# A Nanobody Against a PadR Domain

A histidine in one of the target's helices lies where the first and third binding loops of a nanobody, CDR1 and CDR3, converge. The target is a PadR-type transcription regulator from Actinomycetes.

Target sequence: MRRRPDTLLHIEVSILAAGVDLRREGATTFYGFSIAKEIREREGARRLTAHGTLYKALDRMERAGLLASCWEDPLVAARERRPRRRLYEVTSAGEQALAKAQAERPRSTPRPAEGLAGL

Starting nanobody: QWQLVESGGGLVQAGGSLRLSCTASGFAIEDYDMGWYRQTAGNEREWVAFIYFNGSTDYADSVKGRFTISRDNAKNTVYLQMNSLKPEDTAVYYCAAKSILTESLSWGQGTPVTVSS

Folding the sequences together gives this model.
Amino acid sequence: MRRRPDTLLHIEVSILAAGVDLRREGATTFYGFSIAKEIREREGARRLTAHGTLYKALDRMERAGLLASCWEDPLVAARERRPRRRLYEVTSAGEQALAKAQAERPRSTPRPAEGLAGL
Amino acid sequence: QWQLVESGGGLVQAGGSLRLSCTASGFAIEDYDMGWYRQTAGNEREWVAFIYFNGSTDYADSVKGRFTISRDNAKNTVYLQMNSLKPEDTAVYYCAAKSILTESLSWGQGTPVTVSS
Repeated sequence: MRRRPDTLLHIEVSILAAGVDLRREGATTFYGFSIAKEIREREGARRLTAHGTLYKALDRMERAGLLASCWEDPLVAARERRPRRRLYEVTSAGEQALAKAQAERPRSTPRPAEGLAGL
Repeated sequence: QWQLVESGGGLVQAGGSLRLSCTASGFAIEDYDMGWYRQTAGNEREWVAFIYFNGSTDYADSVKGRFTISRDNAKNTVYLQMNSLKPEDTAVYYCAAKSILTESLSWGQGTPVTVSS
């Protein structure tokens, strides 16, 4: 079945949920590796396997206004002698889209992370 | 089997130019951040230039304004145009692909560049 244009894909829900959790943990922004790591930790057996899938999702979500992005402070990257990272954050629109997607699940459902005790 | 193969290195006079190429096989470069690093004897590899999956670029201060990274996704090839070369640019130049999922770098075999004074 094809996704309706206003329905989040599973990867998009995963990115938004992980991004909100990272913010809750004190990370105001995330980048590709950090969101990939958080998704893996939250969802256990589910893993990102294709490099292009994550990049395409981040790009699509930014164009849709669900994420905003900016470049890392160049002084940070210079101290580490590496290229800058592209930093993302979940927007208010992204939070609203996540809340809508979660509301279409059983009410008071614990997050899937409760099933990750065996990770 | 995926590979990165560099070419275009050689001997050049100070003030001269070279164009390095890095052709990938087994994966699409547009799905990765791609870059150039260089290494002199007795030192660690140092970052030189980077092209992100979205086409944006970034450069080390030591080469900014002299080097230009570019790519041709149809040829699966990354380029480094090196202008106004200096003896301190003498190094083995390596192409690298950076995984967004792991942040690990995968390397080519390198192409040596010597800039004589």

Numbering runs sequentially along each chain and follows no antibody scheme. The histidine is target His51, a helical turn from Tyr55. Elsewhere, the target's Trp71 and arginine-rich loop, Arg81 to Arg85, receive CDR2 and part of the framework. All structures and binding effects here are computed, not measured. Each mutant is built on the best design so far and compared with it.

## The polar contacts and the helix face

The first mutant changes binder aspartate 33 to methionine and glutamate 103 to glutamine, and predicted affinity falls steeply. Asp33 ordinarily hydrogen-bonds to target Tyr55, while Glu103 lies against target Phe33 and forms a salt bridge with Arg85. Removing both carboxylates may undo these pairings, but the mutant cannot be placed reliably.

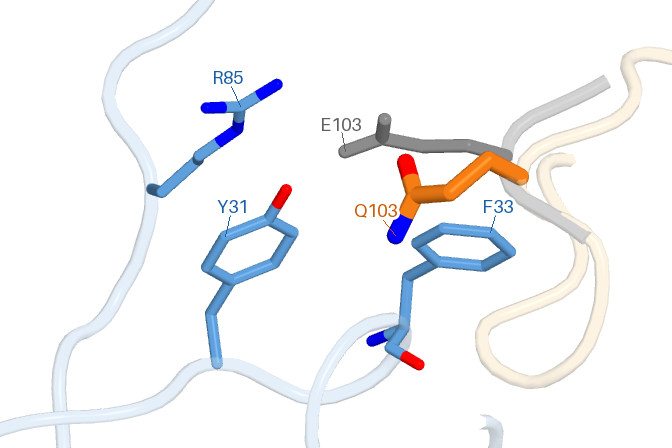
Binder glutamate 103 (gray) to glutamine (orange), with target Tyr31, Phe33 and Arg85 (blue). Throughout, dashed lines are the polar contacts of just the one model drawn; some don't hold up in repeat predictions, and the text doesn't count them.

Changing aspartate 58 to glutamate and isoleucine 100 to leucine is predicted to diminish binding. Glu58 preserves the interactions with target Arg84. Leu100 loses a backbone hydrogen bond to target Phe33 and trades packing against His51 for a backbone bond to it. Either the longer acid or the shifted branch may fit less well.

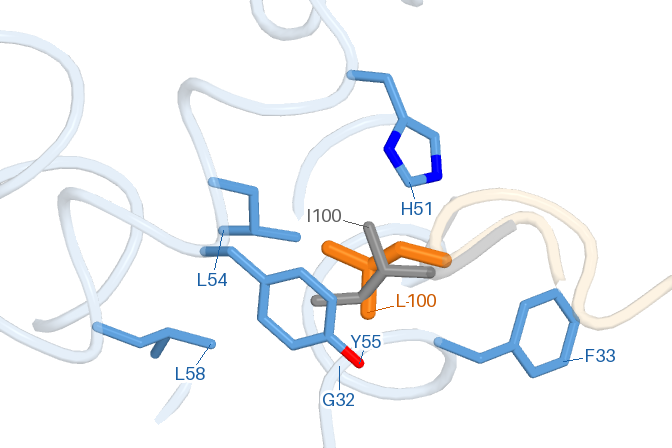
Isoleucine 100 to leucine, among target Gly32, Phe33, His51, Leu54 and Tyr55.

With phenylalanine 53 to tyrosine and glutamate 103 to aspartate, predicted affinity rises. The ring still rests on target Tyr55, and the shorter acid still meets target Phe33 but loses the Arg85 salt bridge. These contacts do not explain the gain. Both mutations are carried forward.

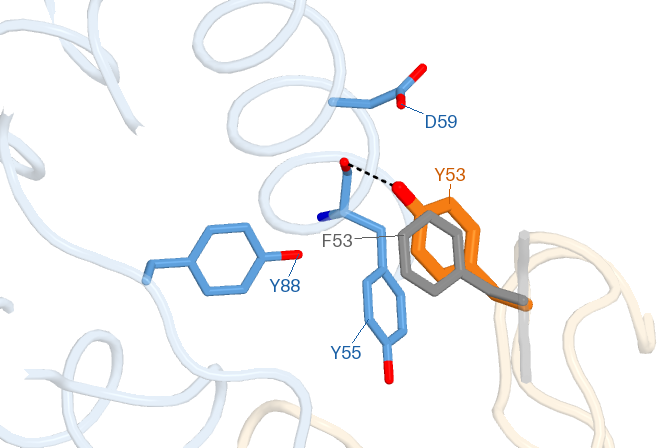
Phenylalanine 53 to tyrosine, near target Tyr55, Asp59 and Tyr88.

Tyrosine 52 to leucine with isoleucine 100 to lysine is computed to be highly unfavorable, and no dependable complex emerges. Leucine cannot reproduce Tyr52's hydrogen bond to the backbone of target Arg84. Lysine brings a charge where Ile100 covers target Gly32, Leu54 and Tyr55, probably a costly place to shed water.

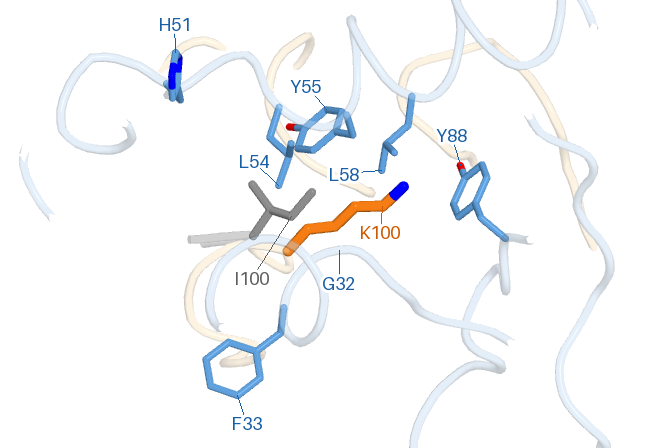
Isoleucine 100 to lysine, facing target Gly32, Leu54 and Tyr55.

## CDR3 and the surface around target His51

Aspartate 33 to glycine with leucine 101 to tyrosine is predicted to be tolerated, with little net change. Gly33 gives up the hydrogen bond to target Tyr55. Tyr101 extends leucine's contact with target Leu48 and His51 to Ala36, Thr49, Ala50 and Leu54, and hydrogen-bonds to the target backbone. A gain may be cancelling a loss. Neither mutation is kept.

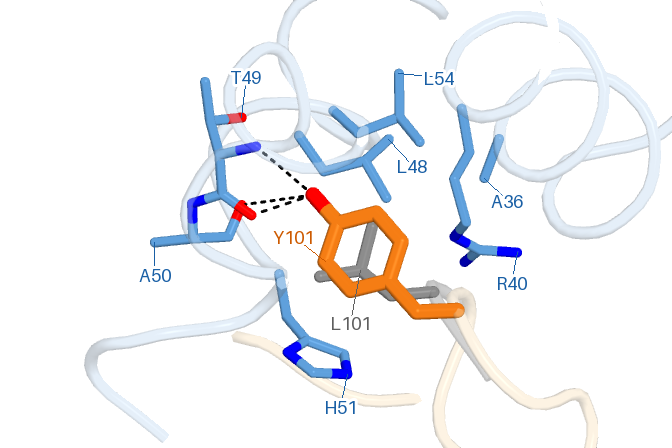
Leucine 101 to tyrosine, beside target Ala36, Arg40 and Leu48 through His51.

Isoleucine 100 to valine with leucine 101 to phenylalanine is predicted to boost binding. Val100 retains the helix contacts and adds target His51. Phe101 spreads over target Ala36 and Leu48 through His51, a surface that appears to suit a broad ring. Binder Asp103 also picks up target Tyr31 and Arg85, while binder Ser99 lets go of the histidine. The credit cannot be divided, and both mutations join the best design so far.

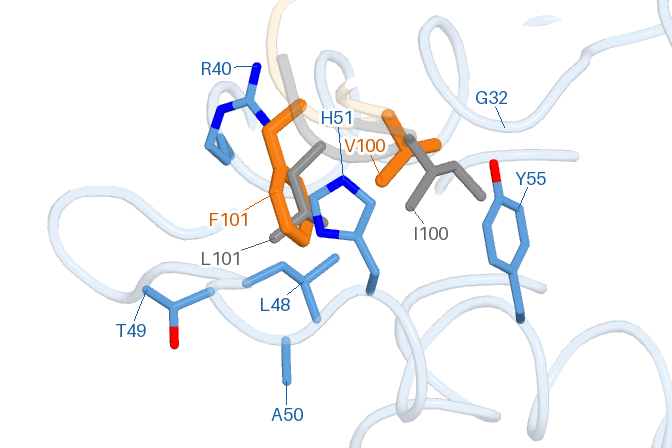
Isoleucine 100 to valine and leucine 101 to phenylalanine, with target Gly32, Leu48, His51 and Tyr55.

Predicted affinity falls sharply on changing lysine 98 to asparagine and aspartate 103 to tyrosine. Position 98 only grazes the target in either form. Tyr103 leans on target Arg40 and abandons Tyr31, Phe33 and the Arg85 salt bridge, which makes it the likelier cause.

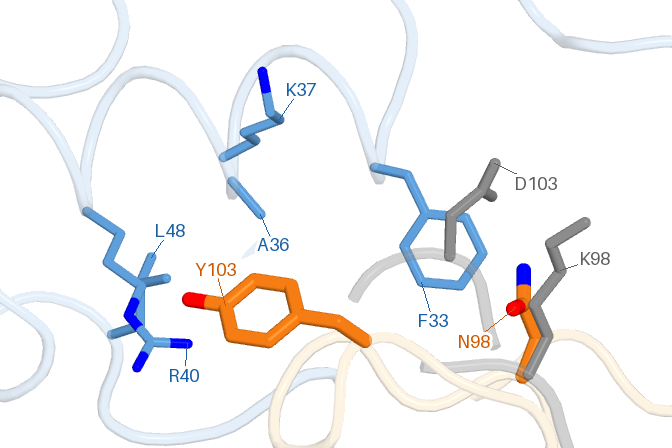
Lysine 98 to asparagine and aspartate 103 to tyrosine, with the old binder overlaid on the new pose near target Phe33, Lys37 and Arg40.

Aspartate 31 to tyrosine with phenylalanine 101 to leucine is predicted to be very damaging. The new tyrosine gains hydrogen bonds to target His51 and Lys56, but Leu101 covers only target Leu48 and His51. Binder Tyr32 and Tyr53 also lose hydrogen bonds, so the new contacts seem poor compensation.

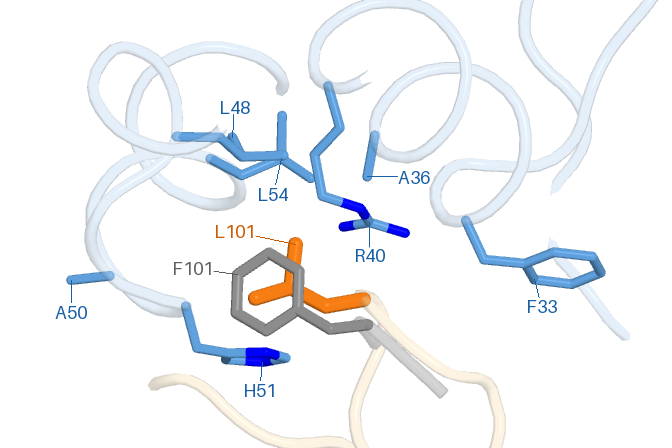
Phenylalanine 101 to leucine, near target Ala36, Arg40, Leu48 and His51.

At the same positions, aspartate 31 to serine with phenylalanine 101 to isoleucine is computed to be unfavorable. Ser31 draws away from target Gly52, and binder Asp103 loses its polar partners. Like leucine, Ile101 misses target Ala36, Thr49 and Ala50, suggesting that hydrophobicity without the ring's reach is insufficient.

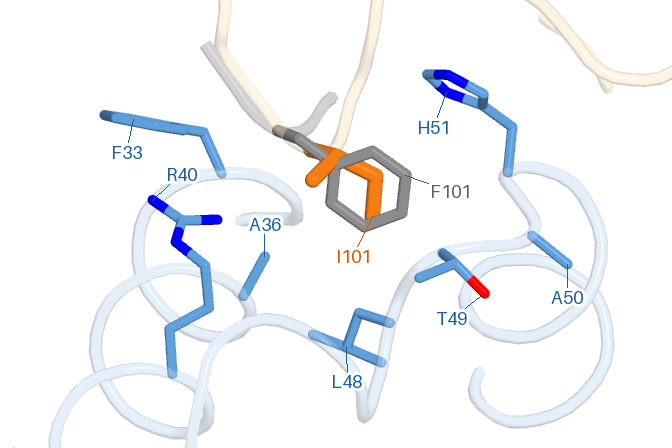
Phenylalanine 101 to isoleucine, beside target Ala36 and Leu48 through His51.

The mutant combining threonine 57 to tyrosine and valine 100 to glycine is predicted to diminish binding greatly. Position 57 remains peripheral. Gly100 makes a backbone hydrogen bond with target Phe33 but has no side chain to cover Gly32, His51, Leu54 and Tyr55, probably leaving a gap.

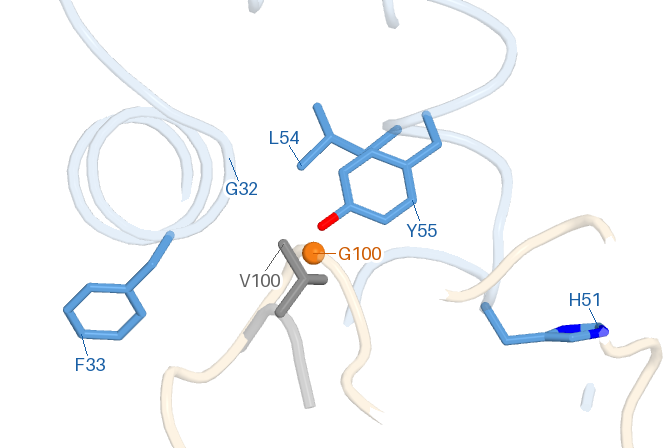
Valine 100 to glycine, opposite target Gly32, Phe33, His51, Leu54 and Tyr55.

Aspartate 58 to glycine with phenylalanine 101 to threonine is computed to be strongly unfavorable. Gly58 forfeits the salt bridge and hydrogen bond with target Arg84, and the small Thr101 scarcely reaches the surface the ring covered. Two separate patches lose contact, and either could account for much of the decline.

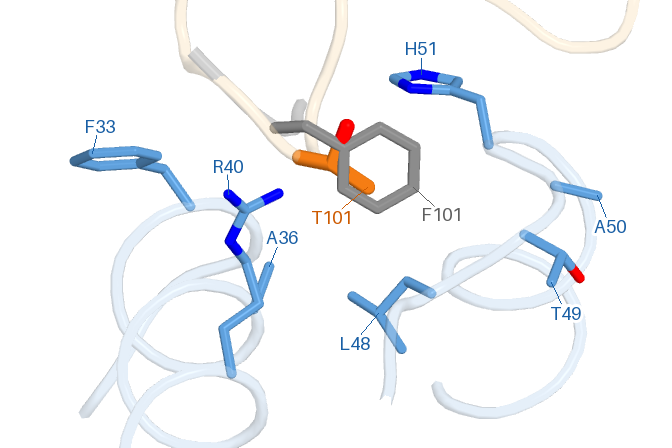
Phenylalanine 101 to threonine, with target Phe33, Ala36, Leu48 and His51.

## CDR1 and its neighbors

For tyrosine 32 to lysine with serine 99 to valine, predicted affinity falls a long way, and the binding geometry becomes uncertain. Tyr32 normally lies against target His51 and hydrogen-bonds to it, whereas Ser99 makes little contact. A flexible cation may be a poor substitute for that ring, although valine could also disturb CDR3.

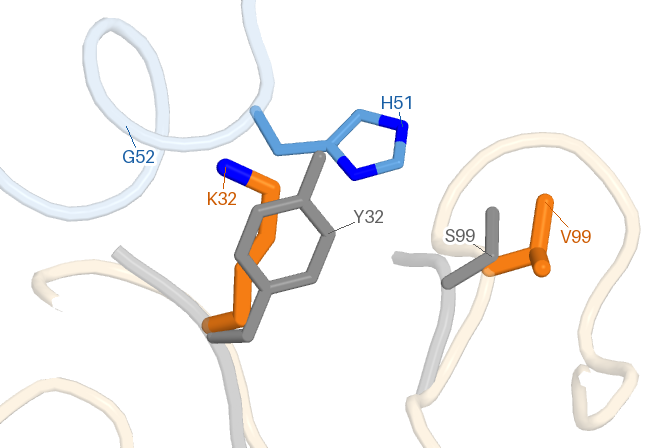
Tyrosine 32 to lysine and serine 99 to valine, by target His51 and Gly52.

Isoleucine 29 to phenylalanine with serine 99 to aspartate is predicted to be advantageous. Position 29 has no lasting target contact before or after, and position 99 still only brushes target His51. Binder Asp58 gains contact with target Pro83, while binder Tyr53 loses a hydrogen bond to target Tyr88. Direct contacts offer no clear explanation, though loop shape or attraction to this arginine-rich site might contribute. Both mutations are retained.

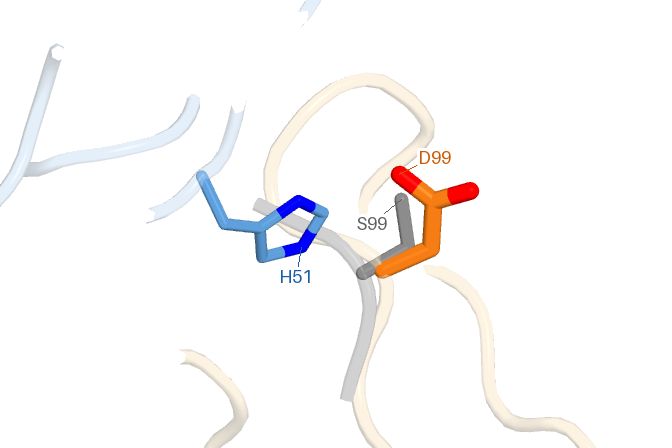
Serine 99 to aspartate, near target His51.

Changing aspartate 31 to asparagine and tyrosine 52 to valine is predicted to diminish binding. Asn31 stays against target His51 and Gly52 and adds a backbone hydrogen bond. Val52 hardly reaches target Trp71 and cannot bond to the Arg84 backbone, again suggesting that tyrosine's ring and hydroxyl are useful here.

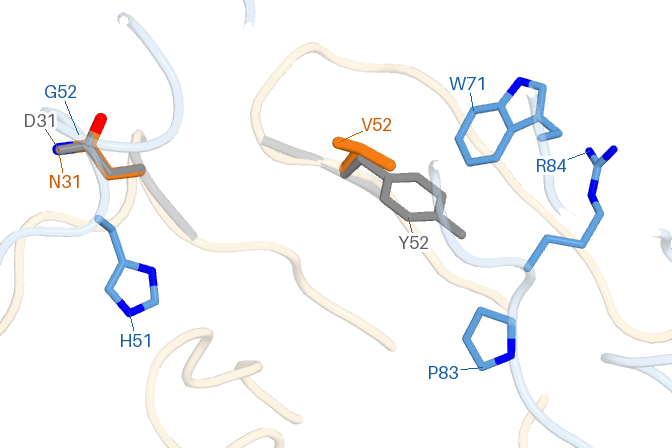
Aspartate 31 to asparagine and tyrosine 52 to valine, with target His51, Gly52, Trp71 and Arg84.

## The rim at target Phe33

Tyrosine 32 to phenylalanine with aspartate 103 to glycine is predicted to be severely damaging. Phe32 maintains the contact with target His51, but Gly103 largely releases target Phe33, and binder Phe101 slips off target Arg40. The missing charge or a looser CDR3 may be responsible, though the lost hydroxyl cannot be excluded.

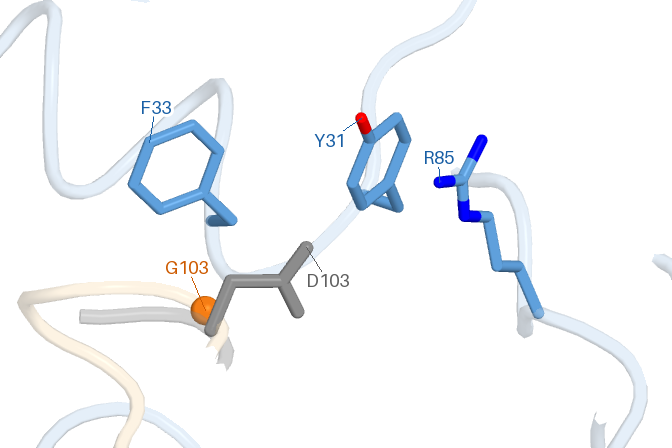
Aspartate 103 to glycine, beside target Tyr31, Phe33 and Arg85.

With aspartate 31 to serine and aspartate 103 to tyrosine, predicted affinity falls markedly. Ser31 retreats from target His51 and Gly52. Tyr103 lies against target Tyr31 and Phe33 and hydrogen-bonds to Arg85, yet those contacts may not repay the removal of two negative charges near a basic surface.

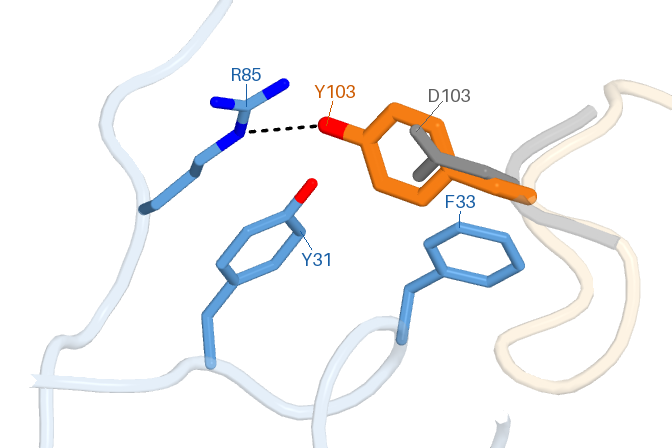
Aspartate 103 to tyrosine, with target Tyr31, Phe33 and Arg85.

Threonine 57 to tyrosine with threonine 102 to isoleucine is computed to be very unfavorable. Both positions stay at the margin, so their own contacts do not explain it. Binder Trp47, Asp58 and Phe101 lose contact with target Arg81, Pro83 and Arg40 respectively, hinting at an indirect shift.

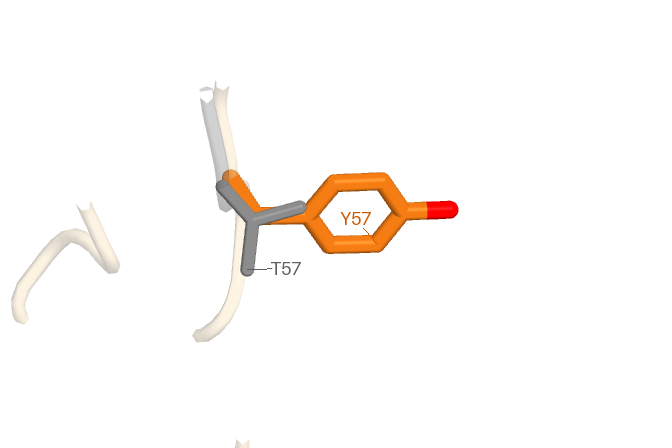
Threonine 57 to tyrosine, with no target residue near enough to show.

## The whole interface

The best design overall carries Phe29, Tyr53, Asp99, Val100, Phe101 and Asp103, and is predicted to bind far better than the starting nanobody.

Final sequence: QWQLVESGGGLVQAGGSLRLSCTASGFAFEDYDMGWYRQTAGNEREWVAFIYYNGSTDYADSVKGRFTISRDNAKNTVYLQMNSLKPEDTAVYYCAAKDVFTDSLSWGQGTPVTVSS

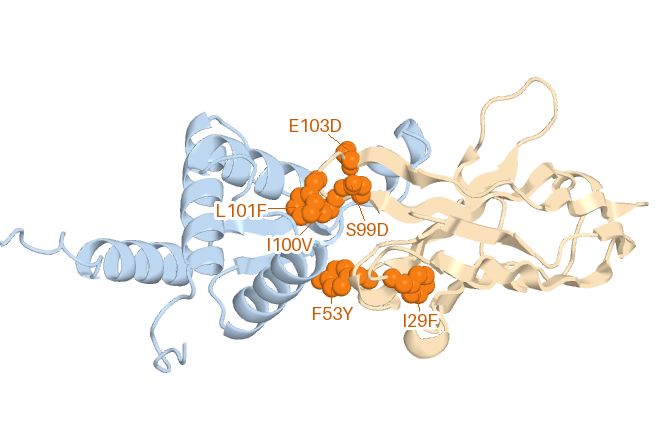
The final complex, with the target pale blue, the binder pale orange and mutated side chains as orange spheres.

Because the mutations come in pairs, preferences at single positions are inferences. Around target His51, the predictions favor a compact, beta-branched hydrophobic residue at binder position 100, a broad aromatic ring at 101 and tyrosine at 32. Along the same target helix, the favored design sets binder Asp31 against Gly52, Asp33 against Tyr55, and Tyr53 against Tyr55 and Asp59.

At the target's basic loop and its surroundings, the predictions favor binder tyrosine 52 to span Trp71 and the Arg84 backbone, aspartate 58 to pair with Arg84, and aspartate 103 beside Phe33. Binder Trp47 and Phe50 cover target Pro83, but remain untested. The predictions weigh against removing the acids at binder positions 31, 58 and 103, putting lysine at 32 or 100, stripping the side chain from 100, or exchanging the rings at 52 and 101 for smaller residues.